# Designing a minibinder for a Rhodococcus STAS domain-containing protein

Target sequence: MTTVTQRKVTSLWVTRSDQPPLCRTSSGADFSTERISSALVRVAVAGELDMRNAPALCSYAGARLHTSSRVVLDLSDVDFFGSAGLTVFEELDTLARRRSSRWALVGGRAVNRLLRVLGEPVYAHATLDSAIHALRAPI

Starting binder: MSYKRIIITVYKLGGGKARVYISVPKEYKEPLAKELEILRKSIELEAEELIEELSLEELAEELIEEFEGYFEYFARIMGEDVLFTIEIIED

All structures here are computed rather than measured, as is every verdict on whether a change helps, harms or maintains binding.

## Step 1: I38V, E46R, E66R

What happens to the starting binder, our baseline, with I38V, E46R and E66R?

Result: The model finds binding far less likely and cannot place the binder reliably. Binder Glu66 pairs with target Arg109 and Arg113, and binder Glu46 lies near target Arg116, so arginines here probably repel. I38V also trims a side chain touching target Ser83 and Leu114.

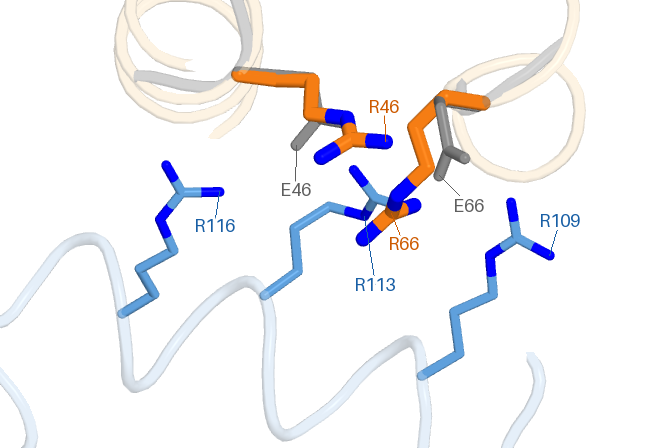
E66R and E46R overlaid on the earlier pose, with old side chains gray, new ones orange and target Arg109, Arg113 and Arg116 blue. Each close-up shows one of several predicted models, with close polar atoms joined by dashes; the discussion ignores those that don't recur across predictions.

## Step 2: A60L, Y70D, G79N

How about A60L and Y70D in helix 3, with G79N in the following loop?

Result: The changes are computed to be favorable and enter the baseline. Binder Asp70 trades tyrosine's packing against target Phe80 and Arg113 for a salt bridge to that arginine. The larger Leu60 reaches target Lys8, Val9 and Thr10, while binder Asn79 hydrogen-bonds to target Arg16.

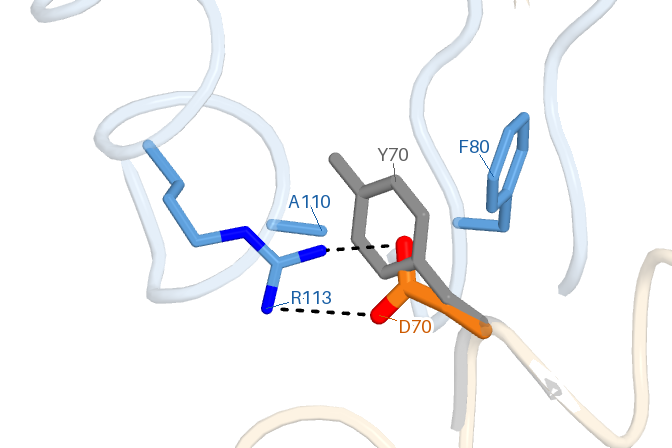
Y70D beside target Phe80, Ala110 and Arg113.

## Step 3: L60A, N79G

What if L60A and N79G undo two of those changes?

Result: Predicted binding is about the same, and the baseline keeps Leu60 and Asn79. Alanine gives up most of leucine's packing, while glycine hydrogen-bonds to target Arg16 through its backbone. Only Y70D now separates this variant from the start, suggesting that its charge pairing drives the previous gain.

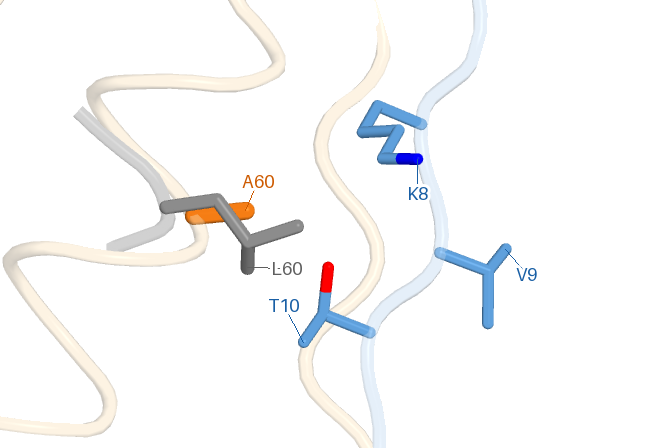
L60A beside target Lys8, Val9 and Thr10.

## Step 4: I86V, I88V, D91N

What follows from I86V and I88V in strand 3, plus D91N at the tail?

Result: This design is more likely to bind, by the model, and becomes the baseline. Both valines, well suited to strands, retain backbone hydrogen bonds with target Thr10 and Lys8, and binder Asn91 retains the bond to target Thr5. These unchanged contacts leave the gain unexplained.

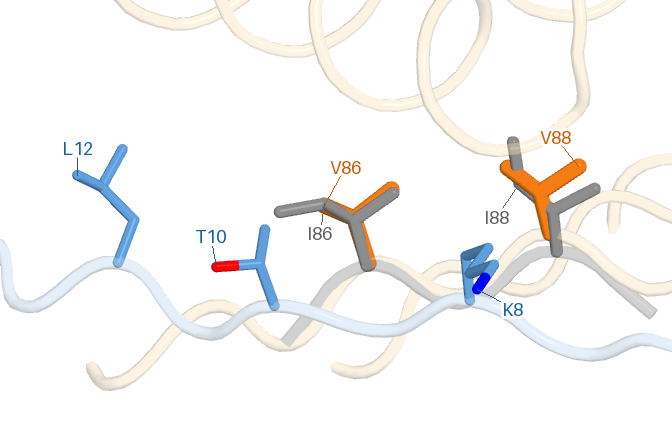
I86V and I88V beside target Lys8, Thr10 and Leu12.

## Step 5: L45G, E46F, R76T

How do the binder's helices take L45G, E46F and R76T?

Result: The set is computed to be strongly unfavorable, with no dependable complex. Glycine removes leucine's packing against target Arg116 and Val117 and may loosen helix 2. Threonine cannot reproduce the salt bridge from binder Arg76 to target Glu48. Either loss could matter, as could the added phenylalanine.

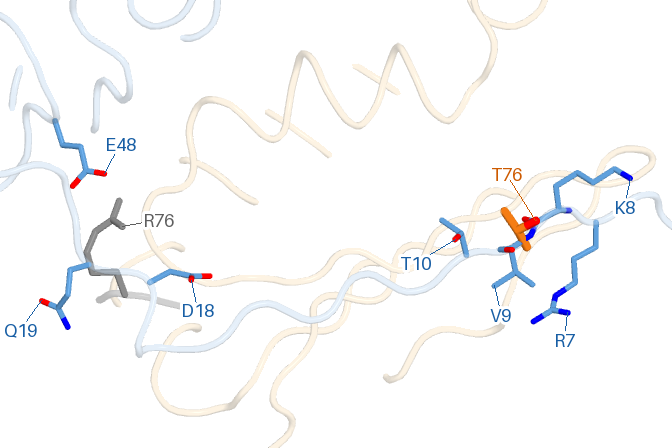
R76T overlaid on the earlier pose, with target residues including Asp18, Gln19 and Glu48.

## Step 6: R76A, E80D, N91Y

Where do R76A, E80D and N91Y lead?

Result: Binding becomes much less likely in the model, and the binder's placement is uncertain. Alanine forfeits the charge pair with target Glu48, making a second setback involving binder Arg76. However, the two loop changes, one replacing the partner of target Thr5, prevent singling it out.

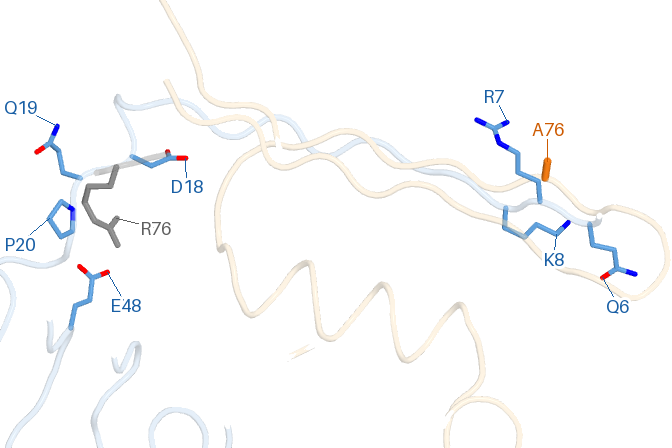
R76A overlaid on the earlier pose, with target residues including Gln19, Pro20 and Glu48.

## Step 7: I38L, S42R, I89L

What would you expect from I38L, S42R and I89L?

Result: The model rates them highly unfavorable and settles on no clear arrangement. Binder Ser42 sits near target Arg113, where another arginine may bring crowding and repulsion. The leucines also reshape side chains that rest against target Leu114 and Arg7.

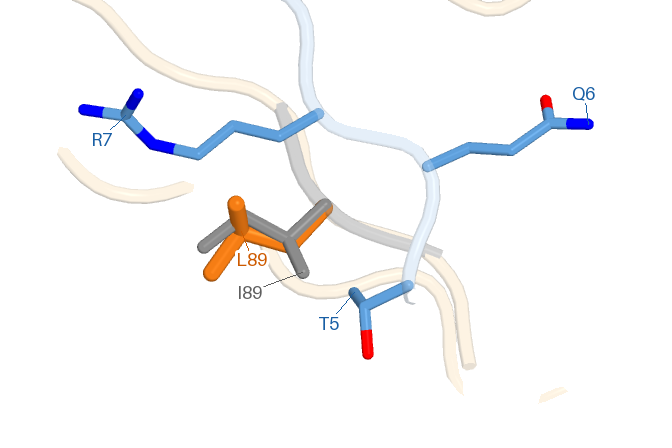
I89L overlaid on the earlier pose, beside target Thr5, Gln6 and Arg7.

## Step 8: E35N, N79D, F84Y

How does the binder fare with E35N, N79D and F84Y?

Result: It is far less likely to bind, by the model, which offers no trustworthy pose. Binder Glu35 hydrogen-bonds to target Ser83, perhaps beyond asparagine's reach. F84Y adds a hydroxyl beside the nonpolar target residues Leu12 and Val14, another possible cost. The part N79D plays is unclear.

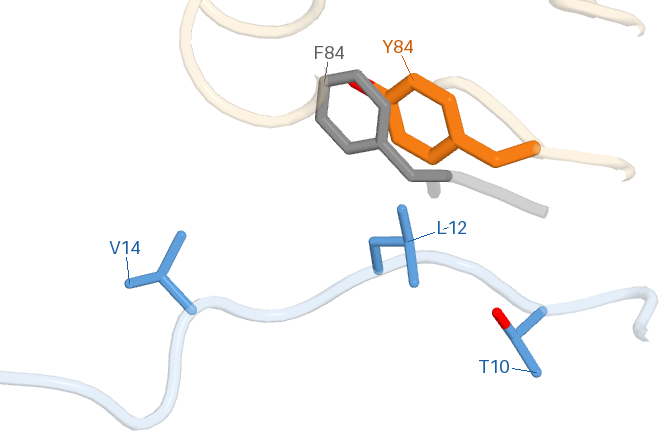
F84Y beside target Thr10, Leu12 and Val14.

## Step 9: V82Q, E87Q, N91D

What do V82Q, E87Q and N91D do along strand 3 and the tail?

Result: Computed binding is much less likely, with no reliable docking. E87Q removes the charge that pairs with target Arg7, and V82Q replaces a good strand former opposite target Val14. Binder Asp91 is a weaker suspect, since earlier baselines accommodate it.

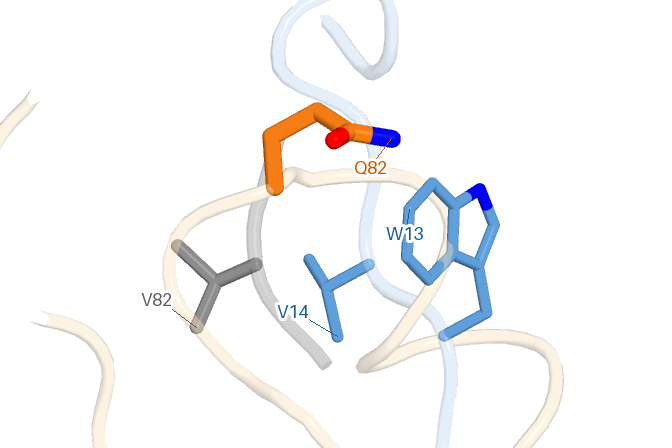
V82Q overlaid on the earlier pose, beside target Trp13 and Val14.

## Step 10: L60F, F67W, D81E

What if three side chains grow, through L60F, F67W and D81E?

Result: The combination is computed to be very unfavorable. Binder Phe60 keeps target Lys8 but loses Val9 and Thr10, while binder Trp67 still meets target Arg113. D81E preserves charge yet loses the salt bridge and hydrogen bond to target Arg16, suggesting that length matters here.

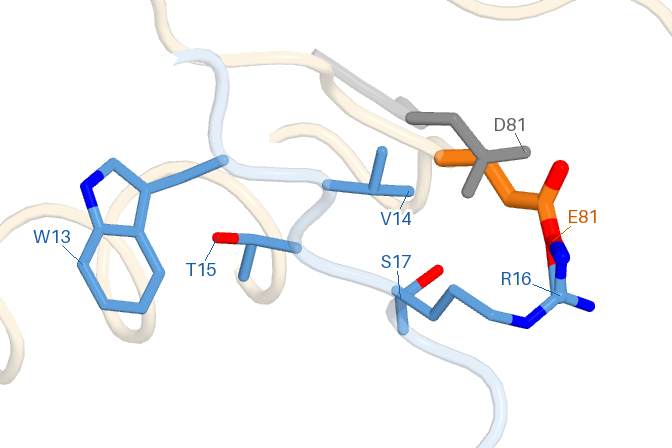
D81E beside target Trp13 through Ser17.

## Step 11: E80W, V86Q

Which way do E80W and V86Q move the prediction?

Result: The design is less likely to bind, by the model. Binder Trp80 only grazes target Arg16, and binder Gln86 keeps the backbone bond to target Thr10. Elsewhere, packing is lost at target Val9, Leu12 and Thr15, which may outweigh a new contact with target Phe80.

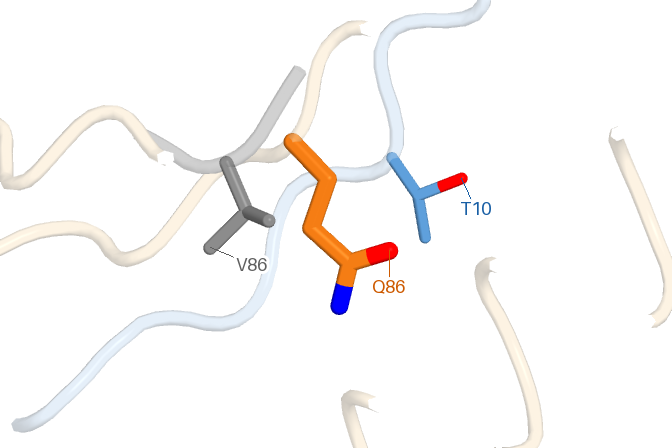
V86Q beside target Thr10.

## Step 12: N79V, D81W, V82A

How does the approach to strand 3 respond to N79V, D81W and V82A?

Result: The modelled likelihood of binding drops sharply. Binder Trp81 touches target Thr15 but loses aspartate's polar bonds to target Arg16. Binder Ala82 loses backbone pairing with target Val14, and binder Val79 finds no lasting partner. This end of the paired strands probably frays.

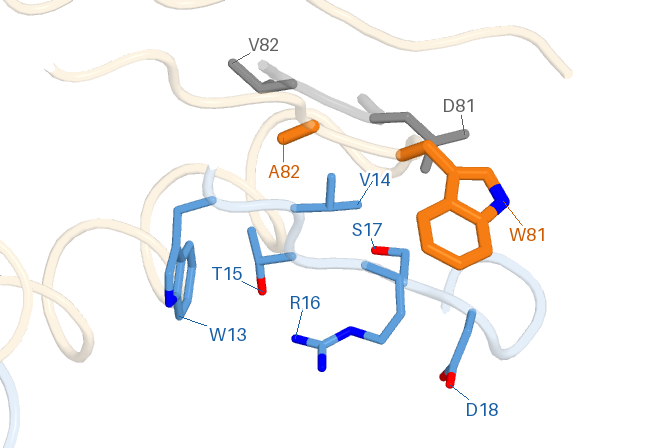
D81W and V82A beside target Trp13 through Asp18.

## Step 13: E49D, F67L, Y73L

What comes of the smaller side chains in E49D, F67L and Y73L?

Result: They are computed to be strongly unfavorable, leaving the complex unresolved. Aspartate may fall short of target Arg116. The leucines replace rings lying against target Arg113 and Phe80, and Y73L removes the hydroxyl that can bond to target Asp50.

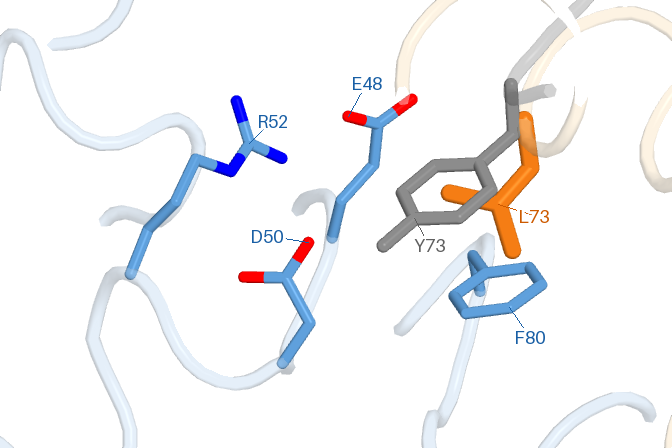
Y73L overlaid on the earlier pose, beside target Glu48, Asp50, Arg52 and Phe80.

## Step 14: E68Y, E72R

What happens when E68Y and E72R replace two glutamates in helix 3?

Result: The model makes binding more likely, and both join the baseline. Binder Tyr68 lies against the nonpolar target Leu12, where glutamate has no stable contact. Binder Arg72 keeps contact with target Val14 and adds a hydrogen bond to the backbone of target Asp18. Either could contribute.

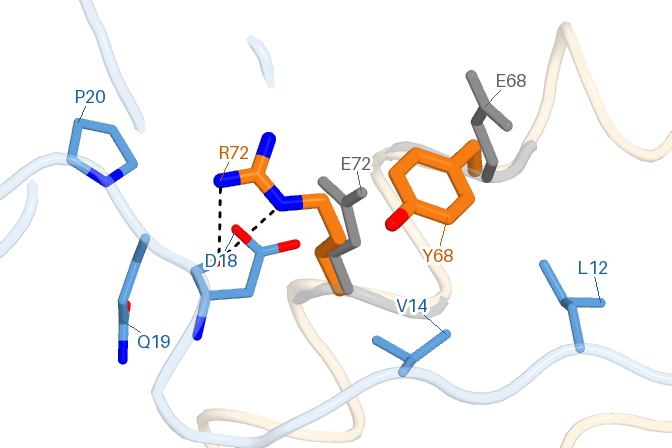
E72R and E68Y beside target Leu12, Val14, Asp18, Gln19 and Pro20.

## Step 15: K34R, S42A, V86I

How about K34R and S42A in helix 2, together with V86I?

Result: Computed to be favorable, these changes pass into the baseline. Binder Ala42, small and helix-friendly, settles against target Arg113, and binder Ile38 gains target Leu118, although binder Leu45 loses target Arg116. Binder Arg34 and Ile86 preserve the contacts with target Ser83 and Thr10. Helix 2 may sit better, but no change is isolated.

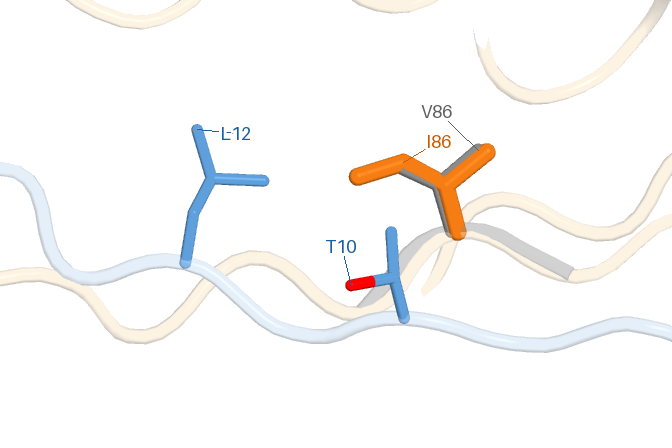
V86I beside target Thr10 and Leu12.

## Step 16: K41I, E49L, E65Y

What if K41I, E49L and E65Y exchange charges for more hydrophobic groups?

Result: The exchange is computed to be unfavorable. Binder Ile41 still touches target Val117, while binder Tyr65 has no consistent partner. Binder Leu49 rests against target Arg116 but cannot form glutamate's salt bridge, a plausible cause of the decline.

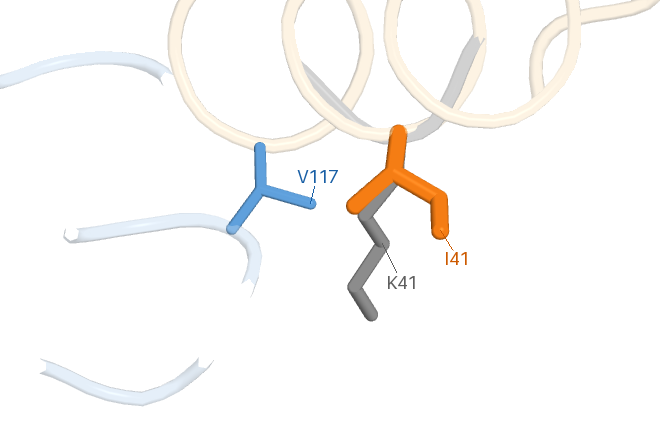
K41I beside target Val117.

## Step 17: I38W, Y73L

What do you predict for I38W with Y73L?

Result: By the model, binding is far less likely. The binder moves to another surface, with its Trp38 against target Cys58 and Glu91 and its Leu73 against target Ala63. The hydrogen bonds to target Ser83 and Asp50 vanish. Tryptophan may be too bulky for the original site, though Y73L also features in an earlier setback.

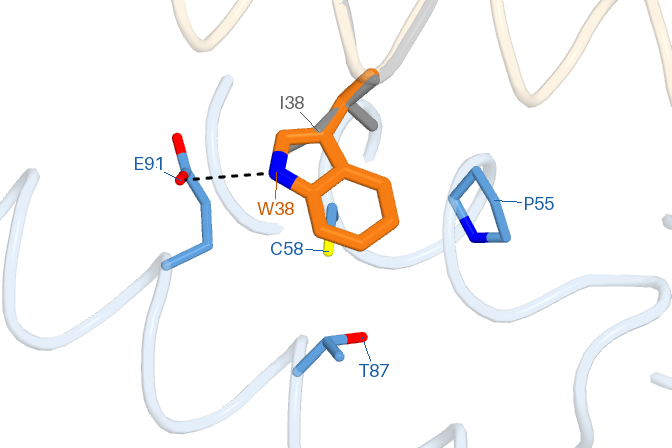
I38W with the old binder overlaid on the new pose, beside target Pro55, Cys58, Thr87 and Glu91.

## Step 18: Y73M, A75T, I89Q

Where do Y73M, A75T and I89Q take the design?

Result: It is computed to be much less likely to bind. Binder Met73 still touches target Glu48 and Phe80 but loses the hydrogen bond to Asp50, and binder Arg76 approaches the like-charged target Arg52. Both may hurt, whereas binder Thr75 and Gln89 retain contact with target Val14 and Arg7.

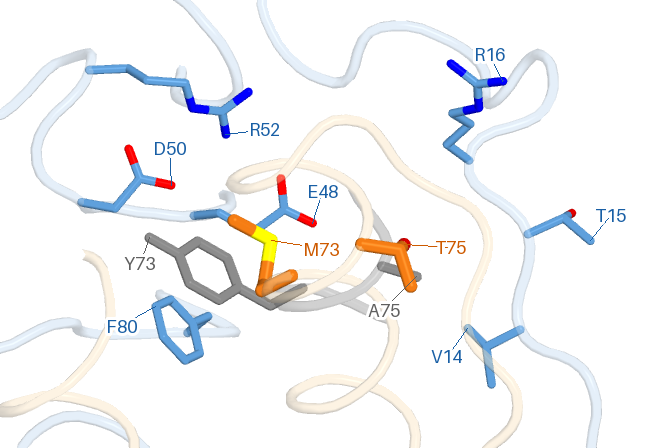
Y73M and A75T with target residues including Val14, Glu48, Asp50, Arg52 and Phe80.

## What this target wants

The best design comes from step 15 and carries K34R, S42A, A60L, E68Y, Y70D, E72R, G79N, I88V and D91N. The model is confident in its interface and finds it far more likely to bind than the start.

Final binder: MSYKRIIITVYKLGGGKARVYISVPKEYKEPLARELEILRKAIELEAEELIEELSLEELLEELIEEFYGDFRYFARIMNEDVLFTIEVIEN

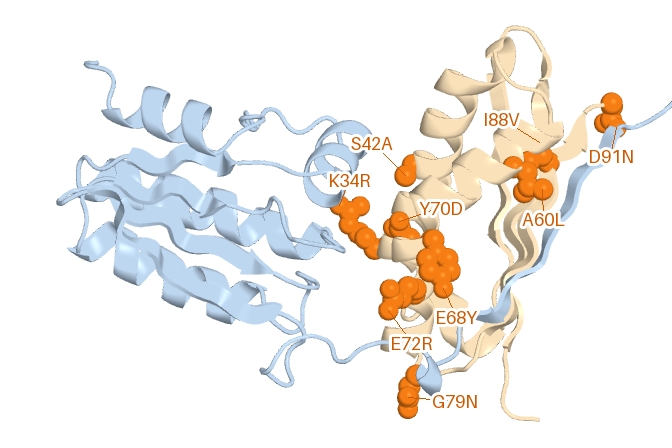
The final complex, with the target pale blue, the binder pale orange and side chains that differ from the start as orange spheres.

The predictions favor a binder strand whose positions 82, 84, 86, 88 and 90 pair with the target backbone from Val14 to Gln6. Binder Val82, Phe84, Val88 and either isoleucine or valine at 86 suit this strand, while binder Leu60, Ile64 and Tyr68 cover the same target stretch.

They also favor complementary charges: binder Glu49, Glu66, Asp70, Asp81 and Glu87 face target Arg116, Arg109, Arg113, Arg16 and Arg7, respectively, and binder Arg76 faces target Glu48. Binder Tyr73 supplies both a ring and a hydrogen bond to target Asp50. Helix 2 does best with Glu35 bonding to target Ser83, a moderately sized hydrophobic residue at 38 and a small one at 42.

Asp70 has the most direct support, since other preferences rest on grouped changes. With that caution, the predictions argue against placing positive charge near target Arg109, Arg113 and Arg116, removing salt bridges, replacing binder Tyr73, or adding bulk at binder positions 38, 60 and 81.